# Mutating a minibinder against profilin

The target was profilin from Plakobranchidae.

Target sequence: MSSWDTYVDNLEKGLGQCKYVAILGKSGDSPLSIWAESPDKSSLNPSHAELLSVAASVMKEDNSLMGTGLQLGGVKFACIRSEPGVLICQGKYENKDYSLVFASTGNCLLIGFNPQAEVKTTKVREAVEVMKNYLKEAGY

Starting binder sequence: STAELIREAERIIMPLFGAVVQRIFNSDGLSREVRRRMLRAARRLFARRHRELREEMERAEQQ

Structure prediction before any mutation:
């Protein structure tokens, strides 16, 4: 079990704001890879290919997702806010309570998701950003 | 090996950071300003030691 699994666990259980978490990153010239992912994927179950493709698009930060939205784990999301290193998304149609947040250090990307209406998108963002800021200061 | 020991230490340190920030983040009695200051302090305490461990592991692997 990698040390990255502990970050996923902290977002799921310690902070309690995410029901699905993924961490992707690259080292040097290496292509983007999945460093850790929630073991319980009952709430959102993306394929690894889908996850890598979406992460690459998010890390481009070129505004295209603000117009098109994105799909992850069979769920369509509208991208409602874009800031440097942060993309905030909300589920479409029947899934409008779903929160999805991406936060990047430049070399790695954290993904946090919560389907519960009682958990606000801003709380999901706060939790994901706490761990992103840790990774950035630790040198990731 | 040295690298394995450093990785084992990381597995201990990272859950401790998680436990500390969980209590700060979910505290009912903290103002937003105080919470932000406490989270910054906790991050500086743990993340800098984490960086030092990684740098030592990288040096050990090069030797």
């Amino acid at each position: 079990m990698s040390s990255w699994d502990t970050y996923v666990d902290n977002l799921e259980k310690g902070l309690g704001q995410c029901k699905y978490v993924a961490i992707l990153g690259k080292s040097g010239d290496s292509p983007l890879s999945i460093w850790a992912e929630s073991p319980d994927k009952s709430s959102l179950n993306p394929s690894h290919a889908e996850l890598l493709s979406v992460a690459a698009s998010v890390m481009k930060e070129d505004n295209s997702l603000m117009g098109t939205g994105l799909q992850l784990g069979g769920v369509k999301f509208a991208c409602i806010r874009s800031e440097p290193g942060v993309l905030i998304c909300q589920g479409k149609y029947e899934n409008k309570d779903y929160s999805l947040v991406f936060a990047s250090t430049g070399n790695c990307l954290l993904i946090g998701f919560n389907p519960q209406a009682e958990v606000k998108t801003t709380k999901v963002r706060e939790a994901v950003e706490v761990m992103k800021n840790y990774l950035k200061e630790a040198g990731y | 090996s040295t690298a394995e020991l450093i990785r084992e230490a990381e597995r201990i340190i990272m859950p401790l950071f998680g436990a500390v920030v969980q209590r700060i983040f979910n505290s009912d009695g903290l103002s937003r300003e105080v919470r932000r200051r406490m989270l910054r302090a906790a991050r500086r305490l743990f993340a800098r030691r984490h960086r030092e461990l990684r740098e030592e592991m990288e040096r050990a692997e090069q030797q």

Nothing was tested in the laboratory; all structures and effects on binding were computational predictions.

## Design 1: p.Gly18Val

Gly18, in the binder's first helix, only grazed target Asn10. With valine there, the design ranked better than the start and became the running best. Val18 lay against target Asn10, Gly14 and Leu15, probably filling space that glycine, lacking a side chain, had left empty.

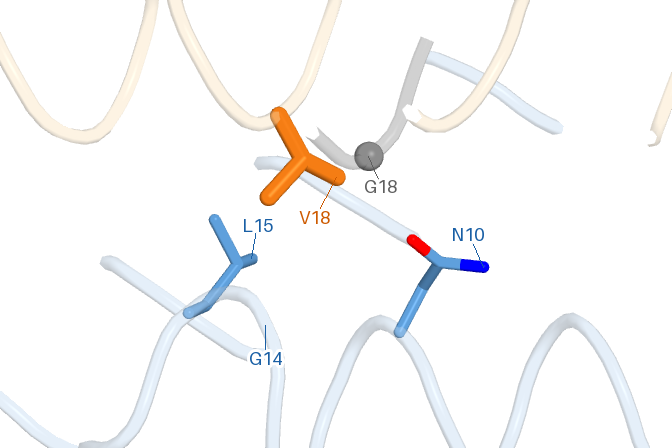
The p.Gly18Val mutation (old residue gray, new orange) beside target Asn10, Gly14 and Leu15 (blue). Only one of the repeated predictions is pictured each time, with dashes for its possible hydrogen bonds; some don't hold up in repeat predictions, and the text doesn't count them.

## Design 2: p.Ala47Gln

Ala47, in the binder's second helix, nestled against target Tyr134, Glu137 and Ala138. Glutamine ranked far worse than the running best. It added a hydrogen bond to Tyr134's backbone, but binder His50 lost its hydrogen bond to that tyrosine, and binder Arg48 its salt bridge to Glu137. The longer side chain may have crowded its neighbors.

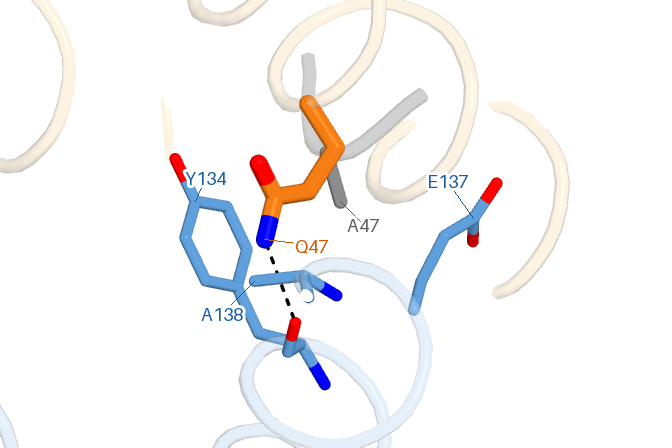
The p.Ala47Gln mutation with target Tyr134, Glu137 and Ala138.

## Design 3: p.Glu10His + p.Arg54Met

Binder Glu10, in the first helix, hydrogen-bonded to target Tyr7 and Tyr140; Arg54, in the second, bonded to target Ala138's backbone and leaned on Tyr140. The pair ranked far worse. The binder could not be placed reliably, perhaps because these polar links were disrupted, though neither mutation was tried alone.

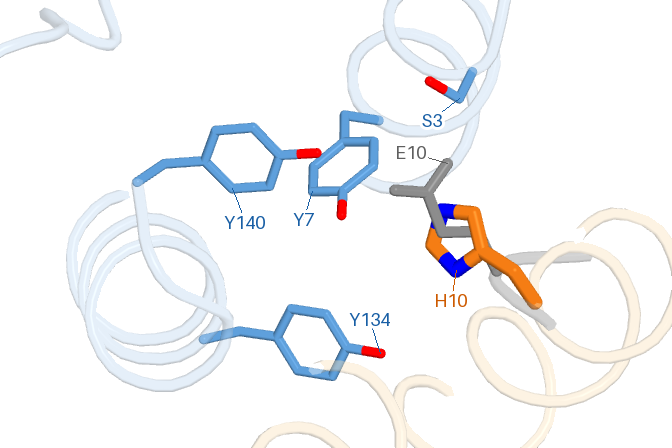
The p.Glu10His mutation with target Ser3, Tyr7, Tyr134 and Tyr140.

## Design 4: p.Val18Arg + p.Phe46Glu

Binder Val18 contacted target Asn10, Gly14 and Leu15, while second-helix Phe46 skimmed target Tyr134. Charging both positions ranked far worse, and no dependable binding arrangement emerged. Either charge may have been costly in a place sheltered from water.

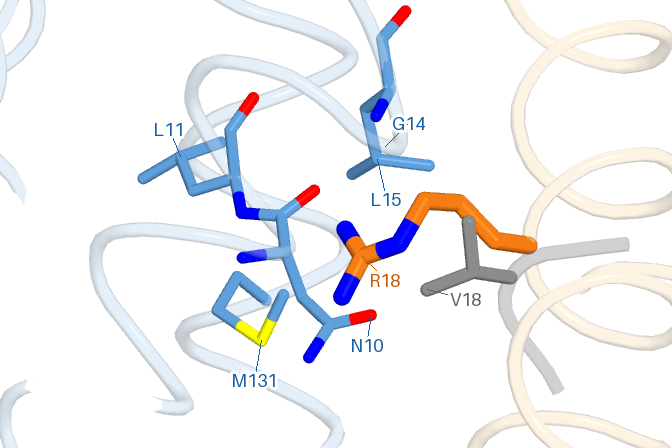
The p.Val18Arg variant, overlaid on the earlier pose, with target Asn10, Leu11, Gly14, Leu15 and Met131.

## Design 5: p.Met14Phe + p.Arg51Ile

The binder's first-helix Met14 sat among target Tyr7, Asn10, Met131 and Tyr134, and its second-helix Arg51 touched target Ala138. This design ranked far worse. Both replacements kept those partners, so the contacts offered no explanation; a rigid ring fitting poorly or a lost positive charge could have contributed.

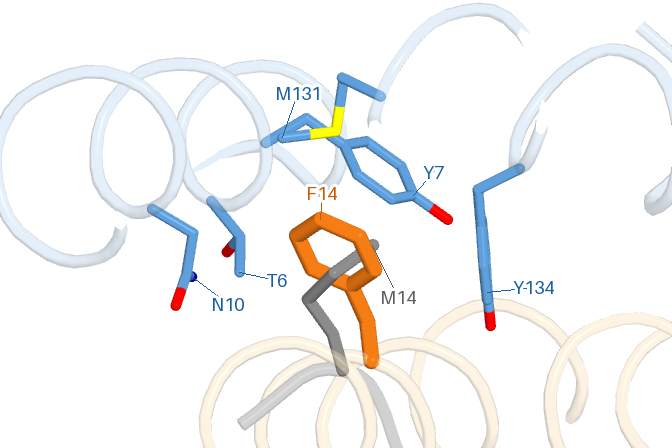
The p.Met14Phe mutation among target Thr6, Tyr7, Asn10, Met131 and Tyr134.

## Design 6: p.Phe17Asn + p.Phe25Leu

On the binder's first helix, Phe17 covered target Val130 and Tyr134, and Phe25 covered target Glu126, Ala127 and Val130. Replacing both ranked far worse and left the binder's placement uncertain. Losing the rings probably removed too much nonpolar surface.

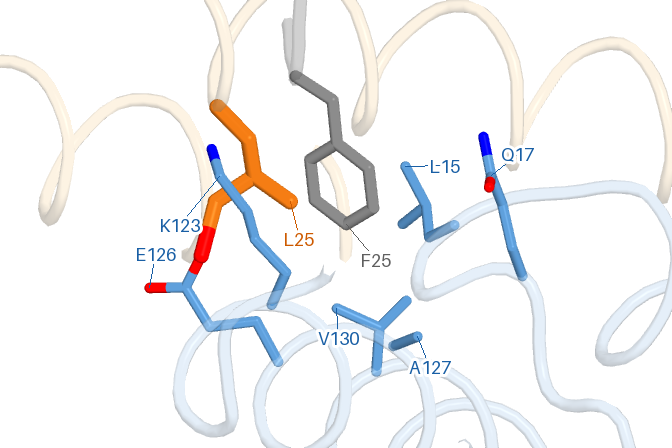
The p.Phe25Leu mutation with target Leu15, Gln17, Lys123, Glu126, Ala127 and Val130.

## Design 7: p.Phe46Trp

Binder Phe46 made only glancing contact with target Tyr134. Tryptophan ranked far worse. Its own contact remained marginal, while binder Phe25 and Arg35 lost packing against target Ala127 and Glu126, respectively. The larger ring may have shifted the helices.

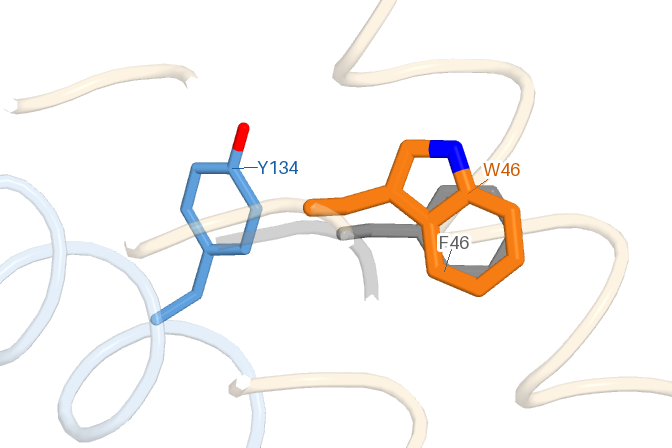
The p.Phe46Trp mutation beside target Tyr134.

## Design 8: p.Met14Leu + p.Arg51Lys

Binder Met14 touched target Tyr7, Asn10, Met131 and Tyr134, and binder Arg51 met target Ala138. The design ranked better, so both mutations joined Val18 in the running best. Leu14 kept methionine's partners and added target Thr6; Lys51 stayed against Ala138. Compared with design 5, a more compact hydrophobe, a retained charge or both may have helped.

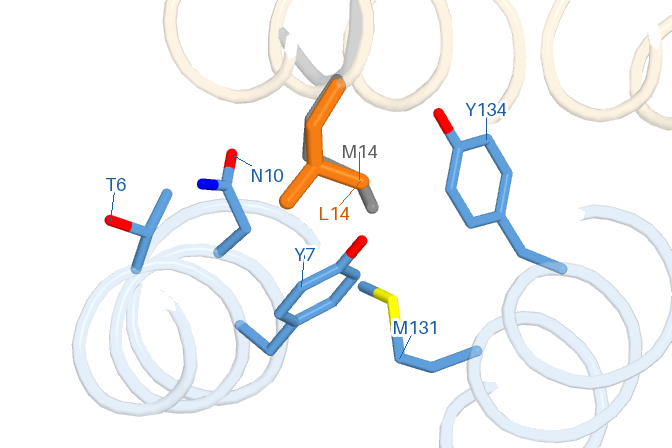
The p.Met14Leu mutation among target Thr6, Tyr7, Asn10, Met131 and Tyr134.

## Design 9: p.Glu10Met + p.Phe46Leu

Binder Glu10 rested on target Tyr7 and hydrogen-bonded to Tyr140, while binder Phe46 brushed target Tyr134. Together the mutations ranked worse. Met10 now lay against target Tyr134, Glu137 and Ala138, Leu46 pressed on Tyr134, and binder Phe25 and Leu39 left target Val130. This suggested a repositioned binder, possibly because methionine could not supply glutamate's side-chain hydrogen bond.

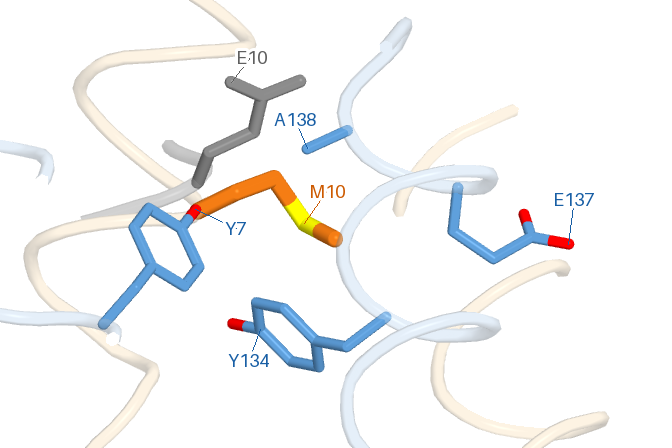
The p.Glu10Met mutation, with the old binder overlaid on the new pose, beside target Tyr7, Tyr134, Glu137 and Ala138.

## Design 10: p.Val21Ala + p.Arg54Val

The binder's first-helix Val21 bridged target Leu15 and Val130, and its Arg54 engaged target Tyr140 and the Ala138 backbone. Shortening both ranked far worse. Ala21 hardly reached its partners, Val54 made no lasting contact, and binder Glu10 lost its hydrogen bond to Tyr140. Both truncations plausibly left gaps.

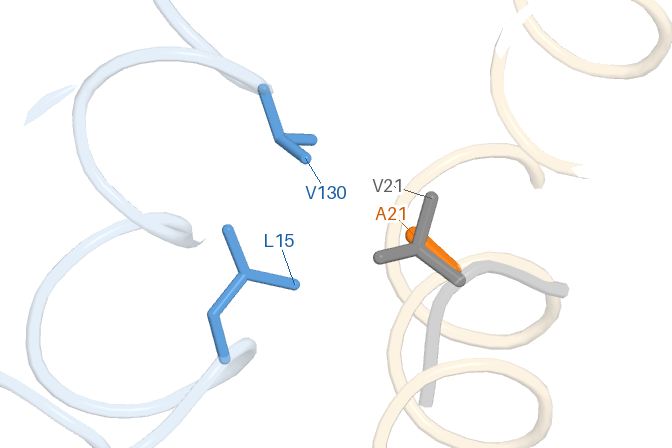
The p.Val21Ala mutation with target Leu15 and Val130.

## Design 11: p.Phe17Ile + p.Leu39Met

Binder Phe17 lay on target Val130 and Tyr134, and Leu39 reached Val130 from the binder's second helix. The result ranked far worse, with no trustworthy pose. As in design 6, losing the Phe17 ring was a possible cause, but a second mutation again clouded the inference.

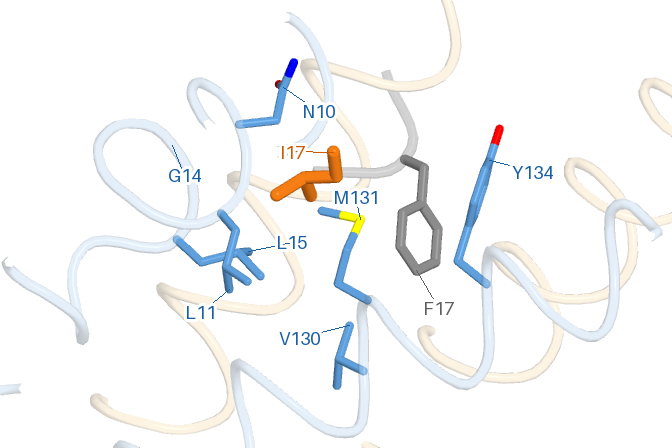
The p.Phe17Ile variant, overlaid on the earlier pose, with target residues including Leu15, Val130, Met131 and Tyr134.

## Design 12: p.Leu39Ile + p.Phe46Leu

Binder Leu39 contacted target Val130, and binder Phe46 grazed target Tyr134. This combination ranked better and became the running best. Both replacements kept similar contacts. Elsewhere, binder His50 gained a hydrogen bond to target Tyr7, although other links disappeared, including binder Arg43's salt bridge to target Glu137. Subtle repacking may have helped, but Leu46, also present in design 9, could not be credited alone.

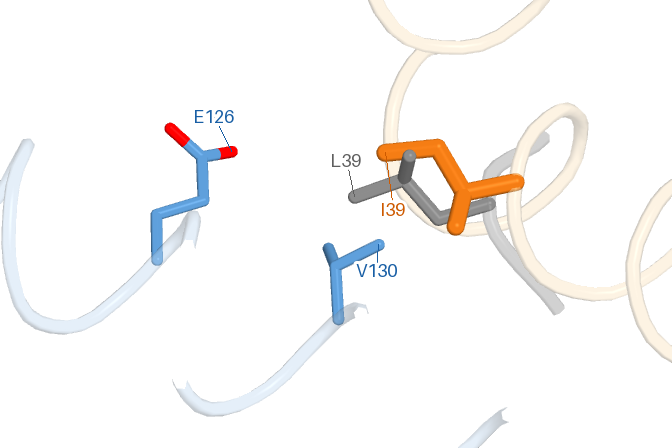
The p.Leu39Ile mutation with target Glu126 and Val130.

## Design 13: p.Ile13Ala

Ile13, in the binder's first helix, scarcely reached target Tyr134. Alanine ranked worse. The unchanged contacts did not explain this; isoleucine may have supported the binder's own fold.

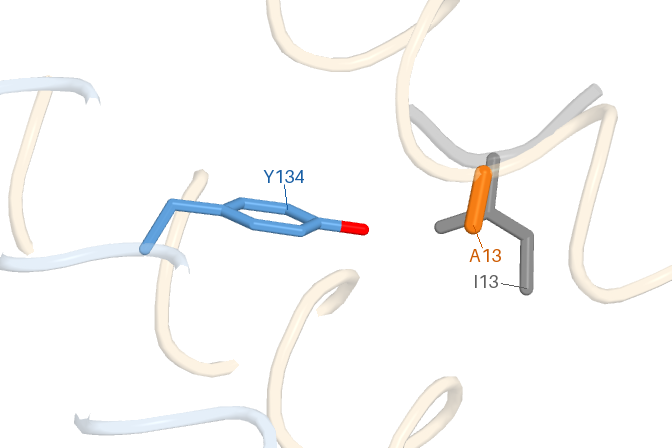
The p.Ile13Ala mutation beside target Tyr134.

## Design 14: p.Ile13Ala + p.Gln22Val

Binder Ile13 skimmed target Tyr134, while Gln22, further along the same helix, hydrogen-bonded to target Gly14's backbone. The pair ranked far worse and could not be positioned with confidence. Since p.Ile13Ala alone had cost less, valine's inability to form that bond probably added to the damage.

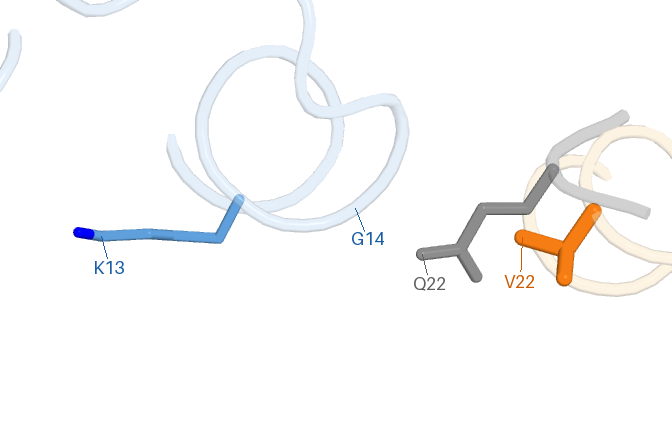
The p.Gln22Val variant, overlaid on the earlier pose, with target Lys13 and Gly14.

## Design 15: p.Arg11Leu + p.Ala19Arg

In the running best, neither Arg11 nor Ala19 of the binder's first helix touched the target consistently. The design ranked better, and both mutations were carried forward. Neither new residue made steady contact, and binder Lys51 lost its contact with target Gly139, so the interface did not explain the gain. Altered helix stability or charge distribution might have been responsible.

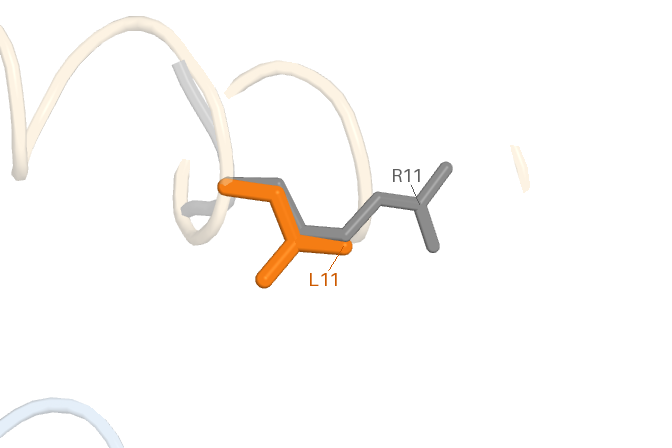
The p.Arg11Leu mutation, with no target residue near enough to draw.

## Design 16: p.Val21Ala

Binder Val21 still spanned target Leu15 and Val130. On its own, alanine ranked far worse. It only brushed those residues, and binder Gln22 lost packing against target Gly14. Valine's two methyl groups apparently filled an important space, which could also account for much of design 10's decline.

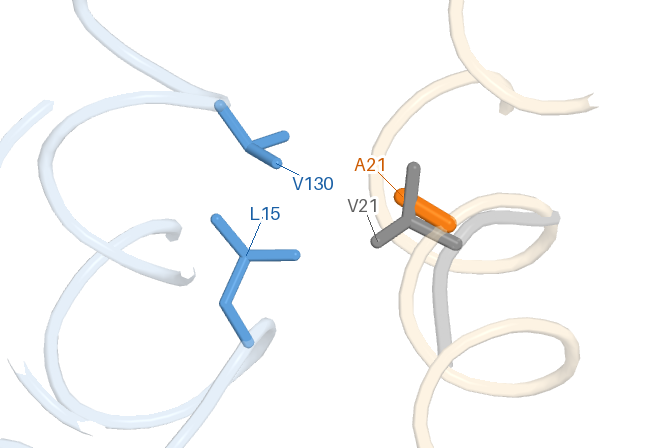
The p.Val21Ala mutation beside target Leu15 and Val130.

## Design 17: p.Ile13Ala + p.Phe25Leu

Binder Ile13 lay at the edge of target Tyr134, and binder Phe25 covered target Leu15, Glu126 and Ala127. The design ranked far worse. Leu25 kept only Glu126, binder Arg35 lost its salt bridge to that glutamate, and binder Ile39 left target Val130. Ala13's contact stayed marginal, and the drop exceeded that of p.Ile13Ala alone, suggesting that the ring helped seat this end of the binder.

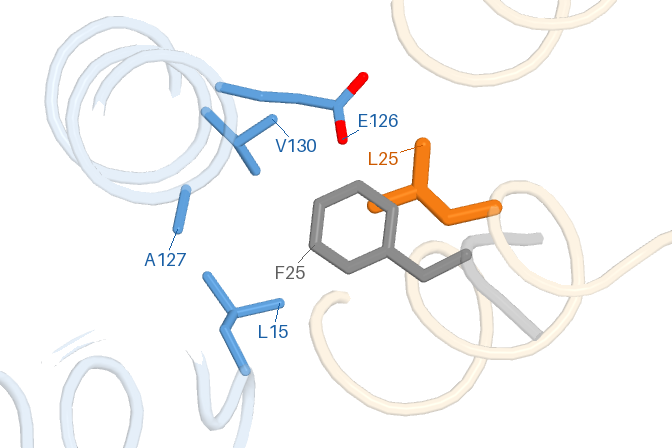
The p.Phe25Leu mutation with target Leu15, Glu126, Ala127 and Val130.

## The final design and what this profilin favored

Design 15 was the overall best and ranked far better than the start. It carried p.Arg11Leu + p.Met14Leu + p.Gly18Val + p.Ala19Arg + p.Leu39Ile + p.Phe46Leu + p.Arg51Lys.

Final binder sequence: STAELIREAELIILPLFVRVVQRIFNSDGLSREVRRRMIRAARRLLARRHKELREEMERAEQQ

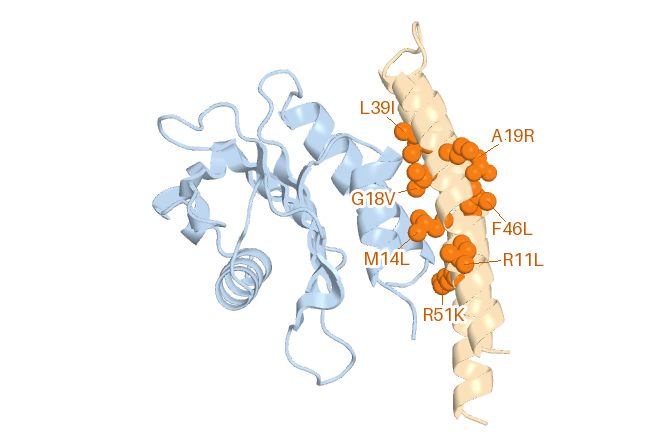
The final complex, with the target pale blue, the binder pale orange and side chains differing from the start as orange spheres.

The predictions favored a nonpolar stripe along the binder's first helix: leucine at 14, valines at 18 and 21, and phenylalanines at 17 and 25, together covering target Tyr7, Asn10, Leu15, Ala127, Val130, Met131 and Tyr134. The evidence was cleanest for the valines, whose effects were isolated by single mutations.

Around that stripe, they favored keeping hydrogen-bonding side chains at binder Glu10, Gln22, His50 and Arg54, and Arg35 opposite target Glu126. The binder's second helix fared best with a small Ala47, a positive Lys51, and Ile39 paired with Leu46.

The predictions disfavored added bulk at binder positions 46 and 47 and trimming 13 or 21 to alanine. On the less certain evidence of paired mutations, they also disfavored charges at 18 and 46, a ring at 14, removing the rings at 17 and 25, and giving up the polar anchors at 10, 22 and 54.